The surface covered by this antibody Fv lay on a glutaredoxin from a Eubacteriaceae bacterium. It ran from the Cys-Pro-Trp-Cys motif across neighbouring loops to a helix bearing acidic side chains.

Target sequence: MKKVTIYSADACPWCVRAKRLMDANDIKYDEIKLEFDSKEFDELVERTKMQTVPQIFFGDELIGGFPELQAIVDQGKFEEMIK

Starting binder: VH: QVQLVQSGAEVKKPGSSVKVSCKASGYNFQYYTLNWVRQAPGQGLEWMGRIDLSDGTIDYNGKFKGRVTITADKSTSTAYMELSSLRSEDTAVYYCARTEPISRGIAYWGQGTLVTVSS VL: DIVMTQTPLSLPVTPGEPASISCRSSKSLLDDDGLNSLYWYLQKPGQSPQLLIYQASYRFSGVPDRFSGSGSGTDFTLKISRVEAEDVGVYYCAQNFELPYTFGGGTKVEIK

The two are predicted to dock like this:
Amino acid sequence: MKKVTIYSADACPWCVRAKRLMDANDIKYDEIKLEFDSKEFDELVERTKMQTVPQIFFGDELIGGFPELQAIVDQGKFEEMIK
Amino acid sequence: QVQLVQSGAEVKKPGSSVKVSCKASGYNFQYYTLNWVRQAPGQGLEWMGRIDLSDGTIDYNGKFKGRVTITADKSTSTAYMELSSLRSEDTAVYYCARTEPISRGIAYWGQGTLVTVSS
Amino acid sequence: DIVMTQTPLSLPVTPGEPASISCRSSKSLLDDDGLNSLYWYLQKPGQSPQLLIYQASYRFSGVPDRFSGSGSGTDFTLKISRVEAEDVGVYYCAQNFELPYTFGGGTKVEIK
């Protein structure tokens, strides 16, 4: 089973929605919180080419942000994708 | 620290073009979005367009259709905005400004470049 | 284009007193996720704009808690609970709900 990781920030409305969606679907995840304009955020963006939060990973694969997570849950594909 | 340093003030004649530069430092230039915003003397702010350096997407305010060209040079971490067919109404301070990913707002602004168009 | 209308145009204030600025958009800024793409900026005299409030009610990094934003849909308010001398400048609301991004006309806050 692949580990779910969310890169998030405090005071991030989109991050709250992603976490609520995962909680409502009993999806366990690890959270890594980032600060405004941090070196850690800049390093994440360099790795992913994605300049927004949240950034959600299944194992080592970036699936995207909230819209992408929502689509996976709506299509019933979560269990298949974390195997 | 995110810093955006712009080229100096310019005086231009009507019908000519101006190209303003914006040198970025303190972040990985090639992965973020830069905006161009202008402000005529004593007036409000007007969004001109943006470039998303992560995928090369450029969006323009249709008000400027055909007169604004936004470019970037990743090797020098410098973005450019060129405004052609200048009119006196284009007299303004021109800002480059980077989108901040968490707020998604335009949070980091250059010092501004005054462009004066007069005959 | 979404038109952003601010009131008042000018707001003379006494330090220590509260201040309130209204912003109205010509179209709802509320998205499908319940977020309002409404931003507040302050431009102090001789300076570039600075972000104060994002998503209608969230304070940007380093912004004092005397600033608060509220509202939803088309009607938004910025409040300063106790105005300080350093708060003078022009306040702009802005939307990034759709392109082109647009700003309100500004509210000039000055000490009377």
């Amino acid at each position: 089973m692949k580990k779910v990781t969310i890169y998030s920030a405090d005071a991030c409305p989109w991050c709250v929605r992603a976490k609520r969606l995962m909680d409502a679907n009993d999806i366990k995840y690890d959270e890594i919180k980032l600060e405004f304009d941090s070196k850690e955020f800049d390093e994440l963006v360099e790795r992913t080419k994605m300049q927004t939060v949240p950034q959600i990973f299944f194992g080592d694969e970036l699936i995207g942000g909230f819209p992408e997570l929502q689509a996976i849950v709506d299509q019933g594909k979560f269990e298949e994708m974390i195997k | 620290q995110v810093q955006l340093v712009q080229s100096g003030a310019e005086v231009k004649k009507p019908g000519s073009s101006v190209k303003v530069s914006c040198k970025a430092s303190g972040y990985n230039f090639q992965y973020y979005t830069l905006n161009w915003v202008r402000q005529a003397p004593g007036q409000g702010l007007e969004w001109m367009g943006r470039i998303d350096l992560s995928d090369g997407t450029i969006d323009y305010n249709g008000k400027f259709k055909g007169r604004v060209t936004i470019t970037a040079d990743k090797s020098t971490s410098t973005a450019y905005m060129e405004l052609s067919s200048l009119r006196s109404e284009d007299t303004a301070v021109y800002y480059c400004a980077r989108t901040e990913p968490i707020s998604r707002g335009i949070a980091y602004w250059g010092q501004g470049t005054l462009v004066t168009v007069s005959s | 284009d979404i038109v952003m209308t601010q009131t008042p145009l000018s707001l003379p204030v006494t330090p220590g007193e509260p201040a309130s600025i209204s912003c109205r958009s010509s179209k709802s800024l509320l998205d499908d996720d319940g977020l309002n793409s409404l931003y507040w900026y302050l431009q102090k005299p001789g300076q570039s704009p600075q972000l104060l409030i994002y998503q209608a009610s969230y304070r940007f990094s380093g912004v004092p808690d005397r600033f608060s934003g509220s509202g939803s849909g088309t009607d938004f308010t910025l409040k300063i609970s106790r105005v300080e001398a350093e708060d003078v400048g022009v306040y702009y609301c802005a939307q990034n709900f759709e392109l082109p991004y647009t700003f309100g006309g500004g509210t000039k806050v000055e000490i009377k």

Every structure and binding verdict here came from computation, and none was checked by experiment. Binder residues carry the label VH or VL and are numbered sequentially along each chain; unlabelled residues belong to the target. Each trial made one swap in the parent sequence, the best design up to that point, and only predicted improvements were carried forward.

## Trial 1: VH position 104

The VH p.Arg104Tyr variant was compared with the parent sequence, and its predicted binding was far worse. In CDR-H3, VH Arg104 had rested against Trp14 and Thr52 and hydrogen-bonded to the Val53 backbone. The variant could not be placed reliably, so any role for arginine's shape or charge remained an inference.

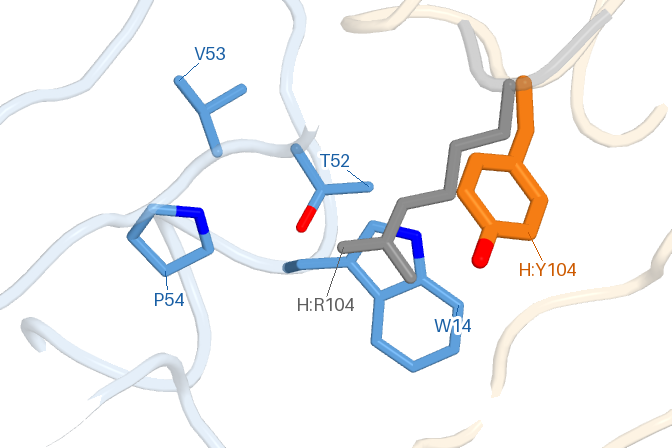
VH p.Arg104Tyr laid onto the parent's pose near Trp14, Thr52 and Val53, with the old side chain gray, the new one orange and target residues blue. Here and below, any dashes link polar atoms that lie close in one sampled model; some don't hold up in repeat predictions, and the text doesn't count them.

## Trial 2: VL position 35

After VL p.Leu35Glu, the binder was predicted to hold the target about as tightly as the parent sequence did. This CDR-L1 leucine had touched Pro13, Trp14 and Arg17, whereas glutamate kept only Pro13 and formed no salt bridge with Arg17. VH Asn28 also lost contacts with Asp42. Why these losses were tolerated was unclear.

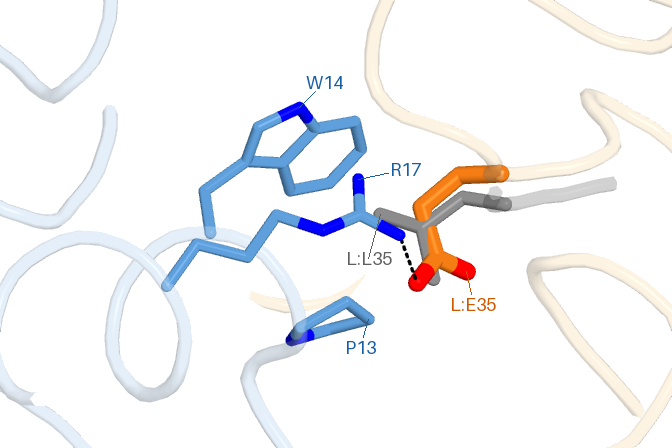
VL p.Leu35Glu with Pro13, Trp14 and Arg17.

## Trial 3: VH position 100

Once VH p.Glu100Asp was introduced, the modelled interaction strengthened, and the variant became the parent sequence. Both acids lay against Phe36. Elsewhere, hydrogen bonds appeared between the VH Val2 backbone and Asp37, and between VL Asp33 and Trp14. Shortening this CDR-H3 side chain may have let the binder settle more favorably.

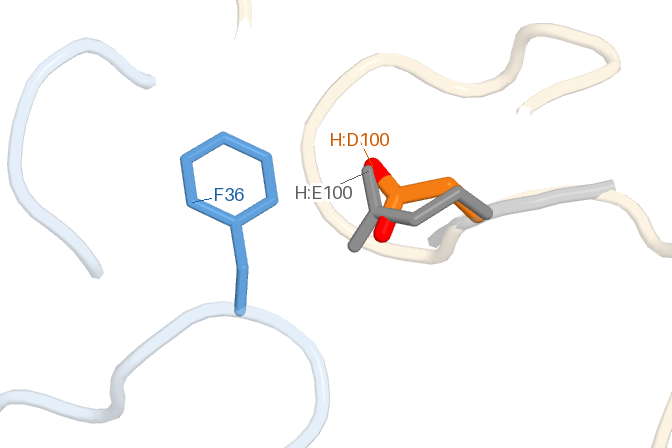
VH p.Glu100Asp beside Phe36.

## Trial 4: VH position 31

I'd call VH p.Tyr31Phe neutral for predicted binding. Either ring in CDR-H1 lay along Val45, Glu46 and Lys49 of the target helix, suggesting that the tyrosine hydroxyl added little.

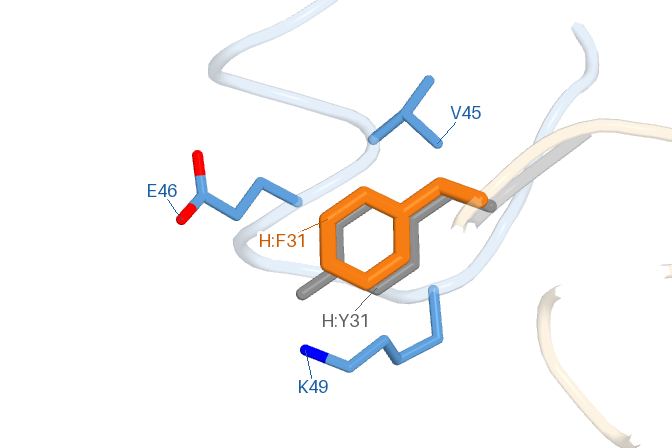
VH p.Tyr31Phe with Val45, Glu46 and Lys49.

## Trial 5: VL position 33

Modelling VL p.Asp33Val suggested poorer binding. The CDR-L1 aspartate had hydrogen-bonded to Trp14, touched Phe66 and bonded through its backbone to Arg17. Valine, whose side chain cannot form hydrogen bonds, instead met Pro13, Val16, Arg17 and Arg20. VH Asp100 also came close to the like-charged Asp37, so the cost may have extended beyond the lost bonds.

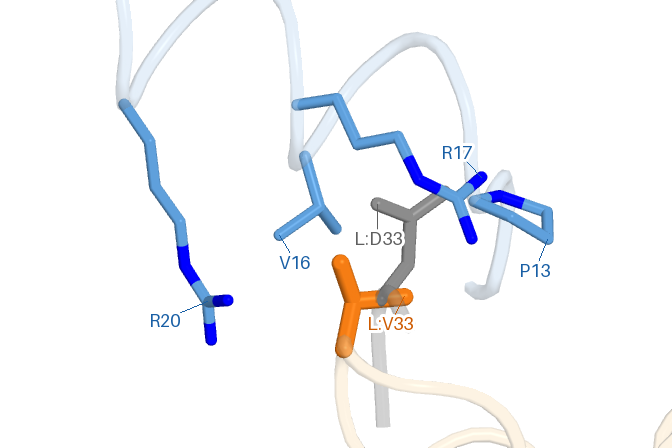
VL p.Asp33Val with Pro13, Val16, Arg17 and Arg20, the old binder laid onto the new pose.

## Trial 6: VL position 35

Against the parent sequence, the predicted binding of VL p.Leu35Ile was judged better, and the swap was kept. Isoleucine touched Pro13, Trp14 and Arg17, as leucine had. VH Asn28 gained packing against Glu46, and VL Tyr54 against Ala11. Branching nearer the backbone perhaps refined the fit, since the swapped residue found no new partner.

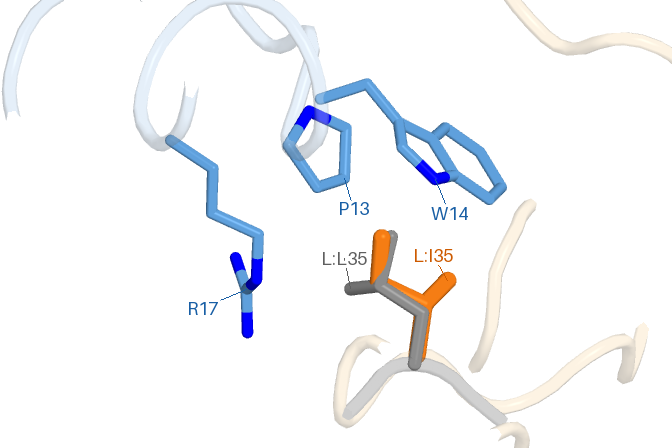
VL p.Leu35Ile with Pro13, Trp14 and Arg17.

## Trial 7: VH position 31

After VH p.Tyr31Phe was repeated in the updated parent sequence, the predicted hold on the target was essentially unchanged. Phenylalanine lost Val45 this time but kept Glu46 and Lys49. The hydroxyl again looked dispensable.

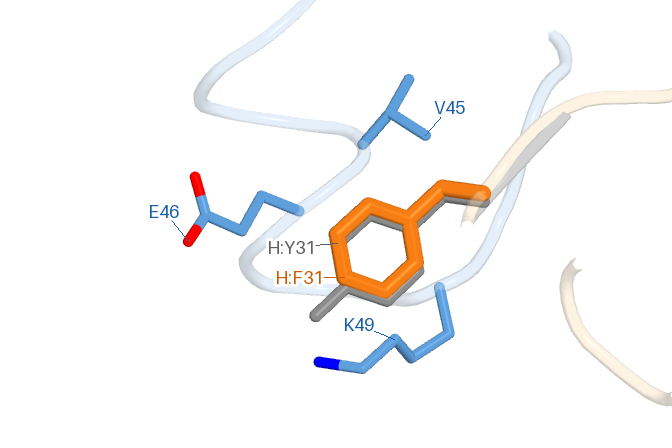
VH p.Tyr31Phe with Val45, Glu46 and Lys49.

## Trial 8: VH position 108

Once VH p.Tyr108Ile was introduced, the modelled interaction weakened sharply. The tyrosine at the end of CDR-H3 had leaned on Asp37, which isoleucine only grazed. VH Val2 lost its bond to Asp37, and a new salt bridge there from VH Arg98 did not compensate. The broad ring probably helped seat this target loop.

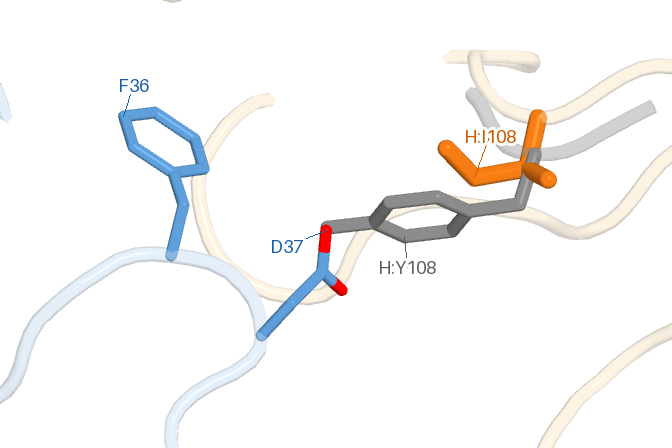
VH p.Tyr108Ile near Phe36 and Asp37.

## Trial 9: VH position 104

I'd call VH p.Arg104Lys a heavy loss for predicted binding. Arginine's contacts with Trp14, Thr52 and Val53 gave way to a complex too uncertain to interpret. Lysine kept the positive charge, so charge alone seemed insufficient without the flat guanidinium group.

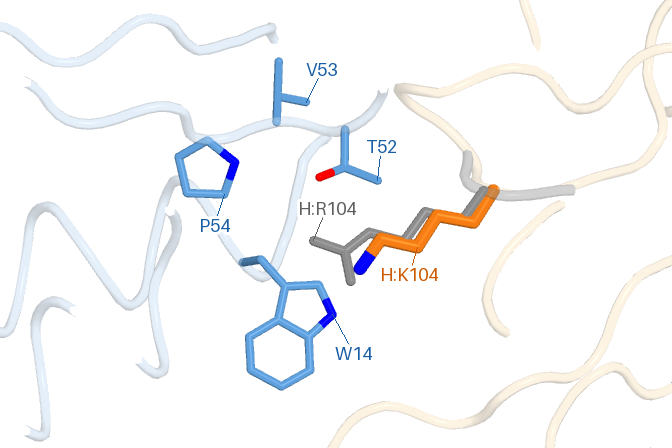
VH p.Arg104Lys near Trp14, Thr52, Val53 and Pro54.

## Trial 10: VH position 28

Modelling VH p.Asn28Tyr suggested much poorer binding. The CDR-H1 asparagine had hydrogen-bonded to Asp42 and Glu46. Tyrosine still touched both, but of those bonds only the one from its own backbone to Asp42 survived. A compact amide apparently suited this acidic helix better than a bulky ring.

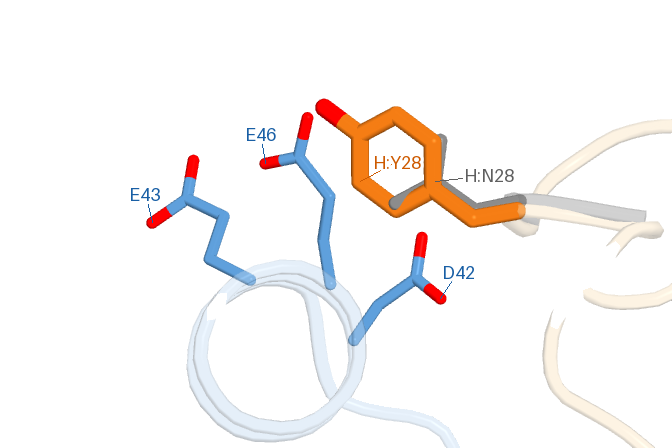
VH p.Asn28Tyr with Asp42, Glu43 and Glu46.

## Trial 11: VH position 101

The predicted binding of VH p.Pro101Tyr was judged better than that of the parent sequence, which it replaced. Proline in CDR-H3 had touched Phe41 and Gln51. Tyrosine nestled against Phe36 and Phe41, hydrogen-bonded to Ser38 and to the backbones of Glu35, Asp37 and Ser38, and made a backbone-to-backbone bond with Val53.

A ring with a polar tip suited a site combining aromatic walls with exposed backbone. These gains presumably outweighed the losses, including the contacts of VH Asn28 with Glu46.

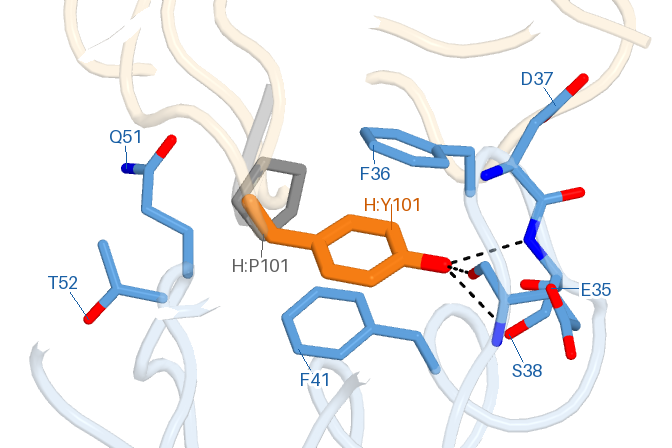
VH p.Pro101Tyr with Glu35, Phe36, Asp37, Ser38 and Phe41.

## Trial 12: VH position 104

After VH p.Arg104Trp, the binder was predicted to hold the target far more loosely than the parent sequence did. Yet tryptophan retained the contacts with Trp14 and Thr52 and the bond to the Val53 backbone. Nearby, VL Asp33 lost its bond to Trp14, and VL Gln55 its contact with that ring. These changes did not fully explain so large a drop.

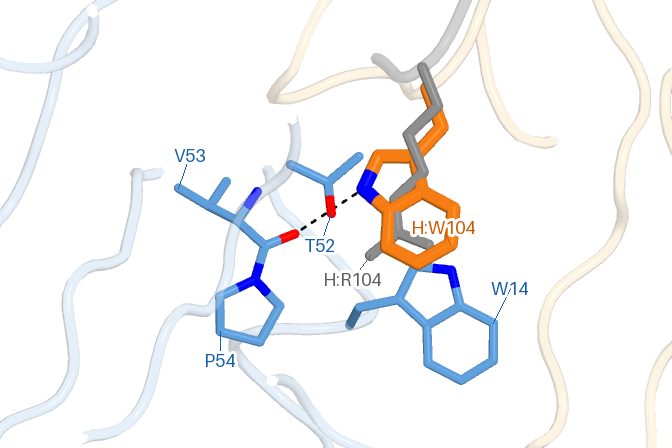
VH p.Arg104Trp with Trp14, Thr52 and Val53.

## Trial 13: VL position 58

Once VL p.Tyr58Lys was introduced, the modelled interaction became far weaker. The CDR-L2 tyrosine had covered Ala11 and Pro13, while the variant had no dependable placement. A flexible, charged chain was plausibly a poor cover for that nonpolar patch.

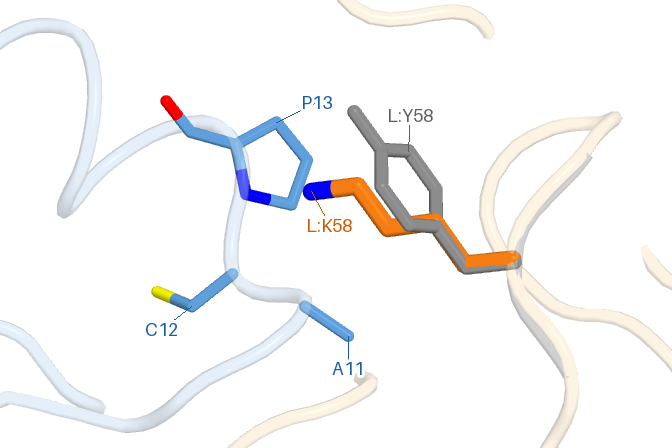
VL p.Tyr58Lys laid onto the parent's pose near Ala11, Cys12 and Pro13.

## Trial 14: VL position 34

I'd call VL p.Gly34Ala neutral for predicted binding. Both residues merely brushed Arg17, so the added methyl group in CDR-L1 seemed to have little to gain or disturb.

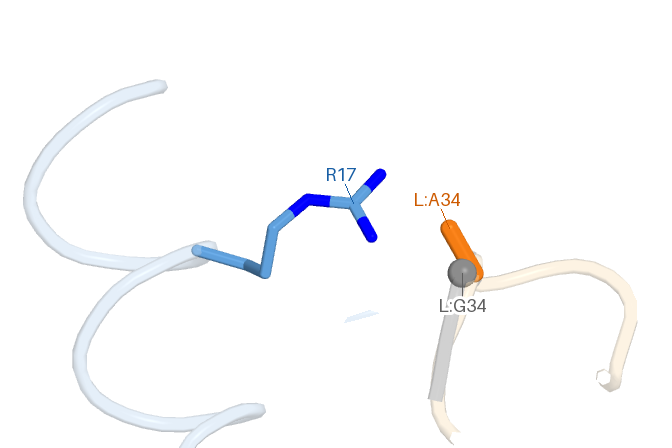
VL p.Gly34Ala near Arg17.

## Trial 15: VH position 102

Modelling VH p.Ile102Gly suggested far poorer binding. Isoleucine in CDR-H3 had fitted against Ala9 and Phe36, and without it no trustworthy arrangement emerged. Glycine probably both removed hydrophobic bulk and loosened the loop.

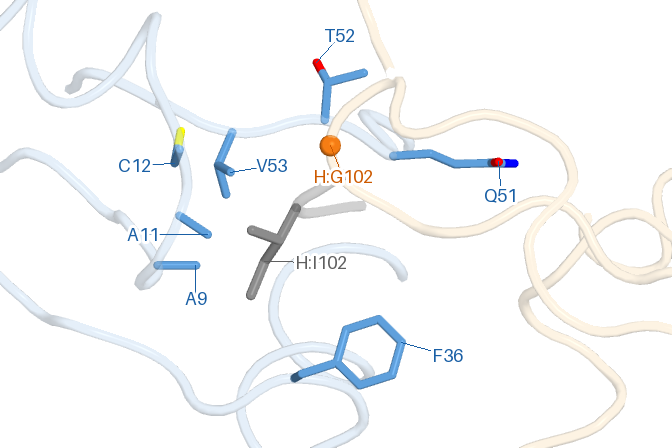
VH p.Ile102Gly near Ala9, Phe36 and Val53.

## Trial 16: VH position 104

The VH p.Arg104Pro variant was judged far worse than the parent sequence in predicted binding. Its position on the target was unresolved, leaving no evidence of arginine's contacts with Trp14, Thr52 and Val53. With tyrosine, lysine and tryptophan also faring badly, the site seemed to need arginine's combination of reach, shape and charge.

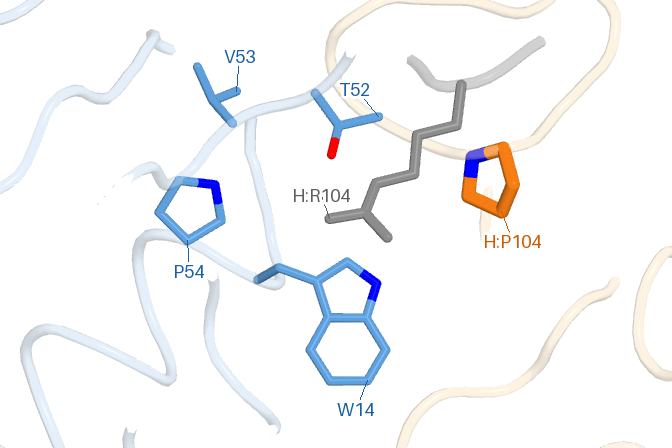
VH p.Arg104Pro near Trp14, Thr52, Val53 and Pro54.

## Trial 17: VH position 32

After VH p.Tyr32Ile, the predicted hold was looser than that of the parent sequence. The CDR-H1 tyrosine had touched Phe41 and Val45 and hydrogen-bonded to Asp42, whereas isoleucine only skimmed Gln51. VH Tyr101 also lost its bond to the Glu35 backbone. Ring and hydroxyl went together, so either could have mattered.

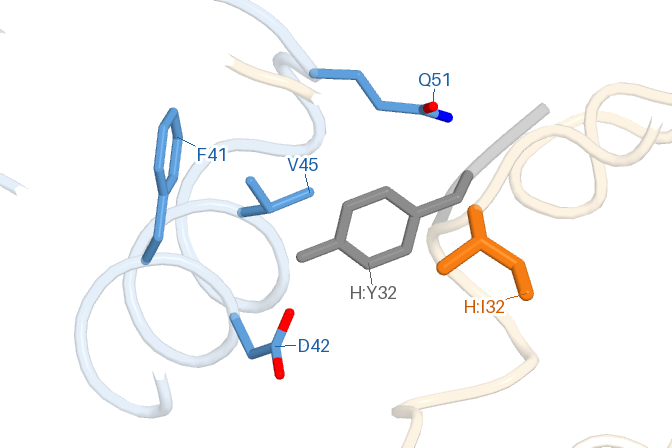
VH p.Tyr32Ile with Phe41, Asp42, Val45 and Gln51.

## What the target favored

The best design combined VH p.Glu100Asp, VH p.Pro101Tyr and VL p.Leu35Ile. Its interface was modelled with confidence, and its predicted binding was far better than at the start.

Final binder: VH: QVQLVQSGAEVKKPGSSVKVSCKASGYNFQYYTLNWVRQAPGQGLEWMGRIDLSDGTIDYNGKFKGRVTITADKSTSTAYMELSSLRSEDTAVYYCARTDYISRGIAYWGQGTLVTVSS VL: DIVMTQTPLSLPVTPGEPASISCRSSKSLLDDDGINSLYWYLQKPGQSPQLLIYQASYRFSGVPDRFSGSGSGTDFTLKISRVEAEDVGVYYCAQNFELPYTFGGGTKVEIK

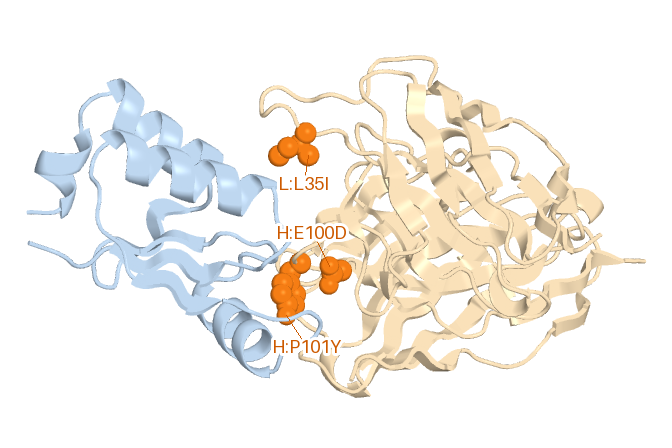
The whole final complex, with the target pale blue, the binder pale orange and side chains that differ from the start as orange spheres.

The predictions favored a CDR-H3 with a short acid at VH 100, tyrosine at VH 101 against Phe36 and Phe41, hydrophobic bulk at VH 102, arginine at VH 104 beside Trp14, and a ring at VH 108 against Asp37. Along the acidic helix, they preferred a small amide at VH 28 and tyrosine at VH 32. Around Pro13 and Trp14, they favored a hydrogen-bonding aspartate at VL 33, isoleucine at VL 35 and an aromatic ring at VL 58. Phenylalanine at VH 31 and alanine at VL 34 were tolerated without gain.

The changes to avoid, by these predictions, were replacing VH Arg104, even with lysine, stripping the side chain from VH Ile102, exchanging the rings at VH 32, VH 108 or VL 58 for nonaromatic chains, and trading the small polar groups at VH 28 or VL 33 for more hydrophobic ones.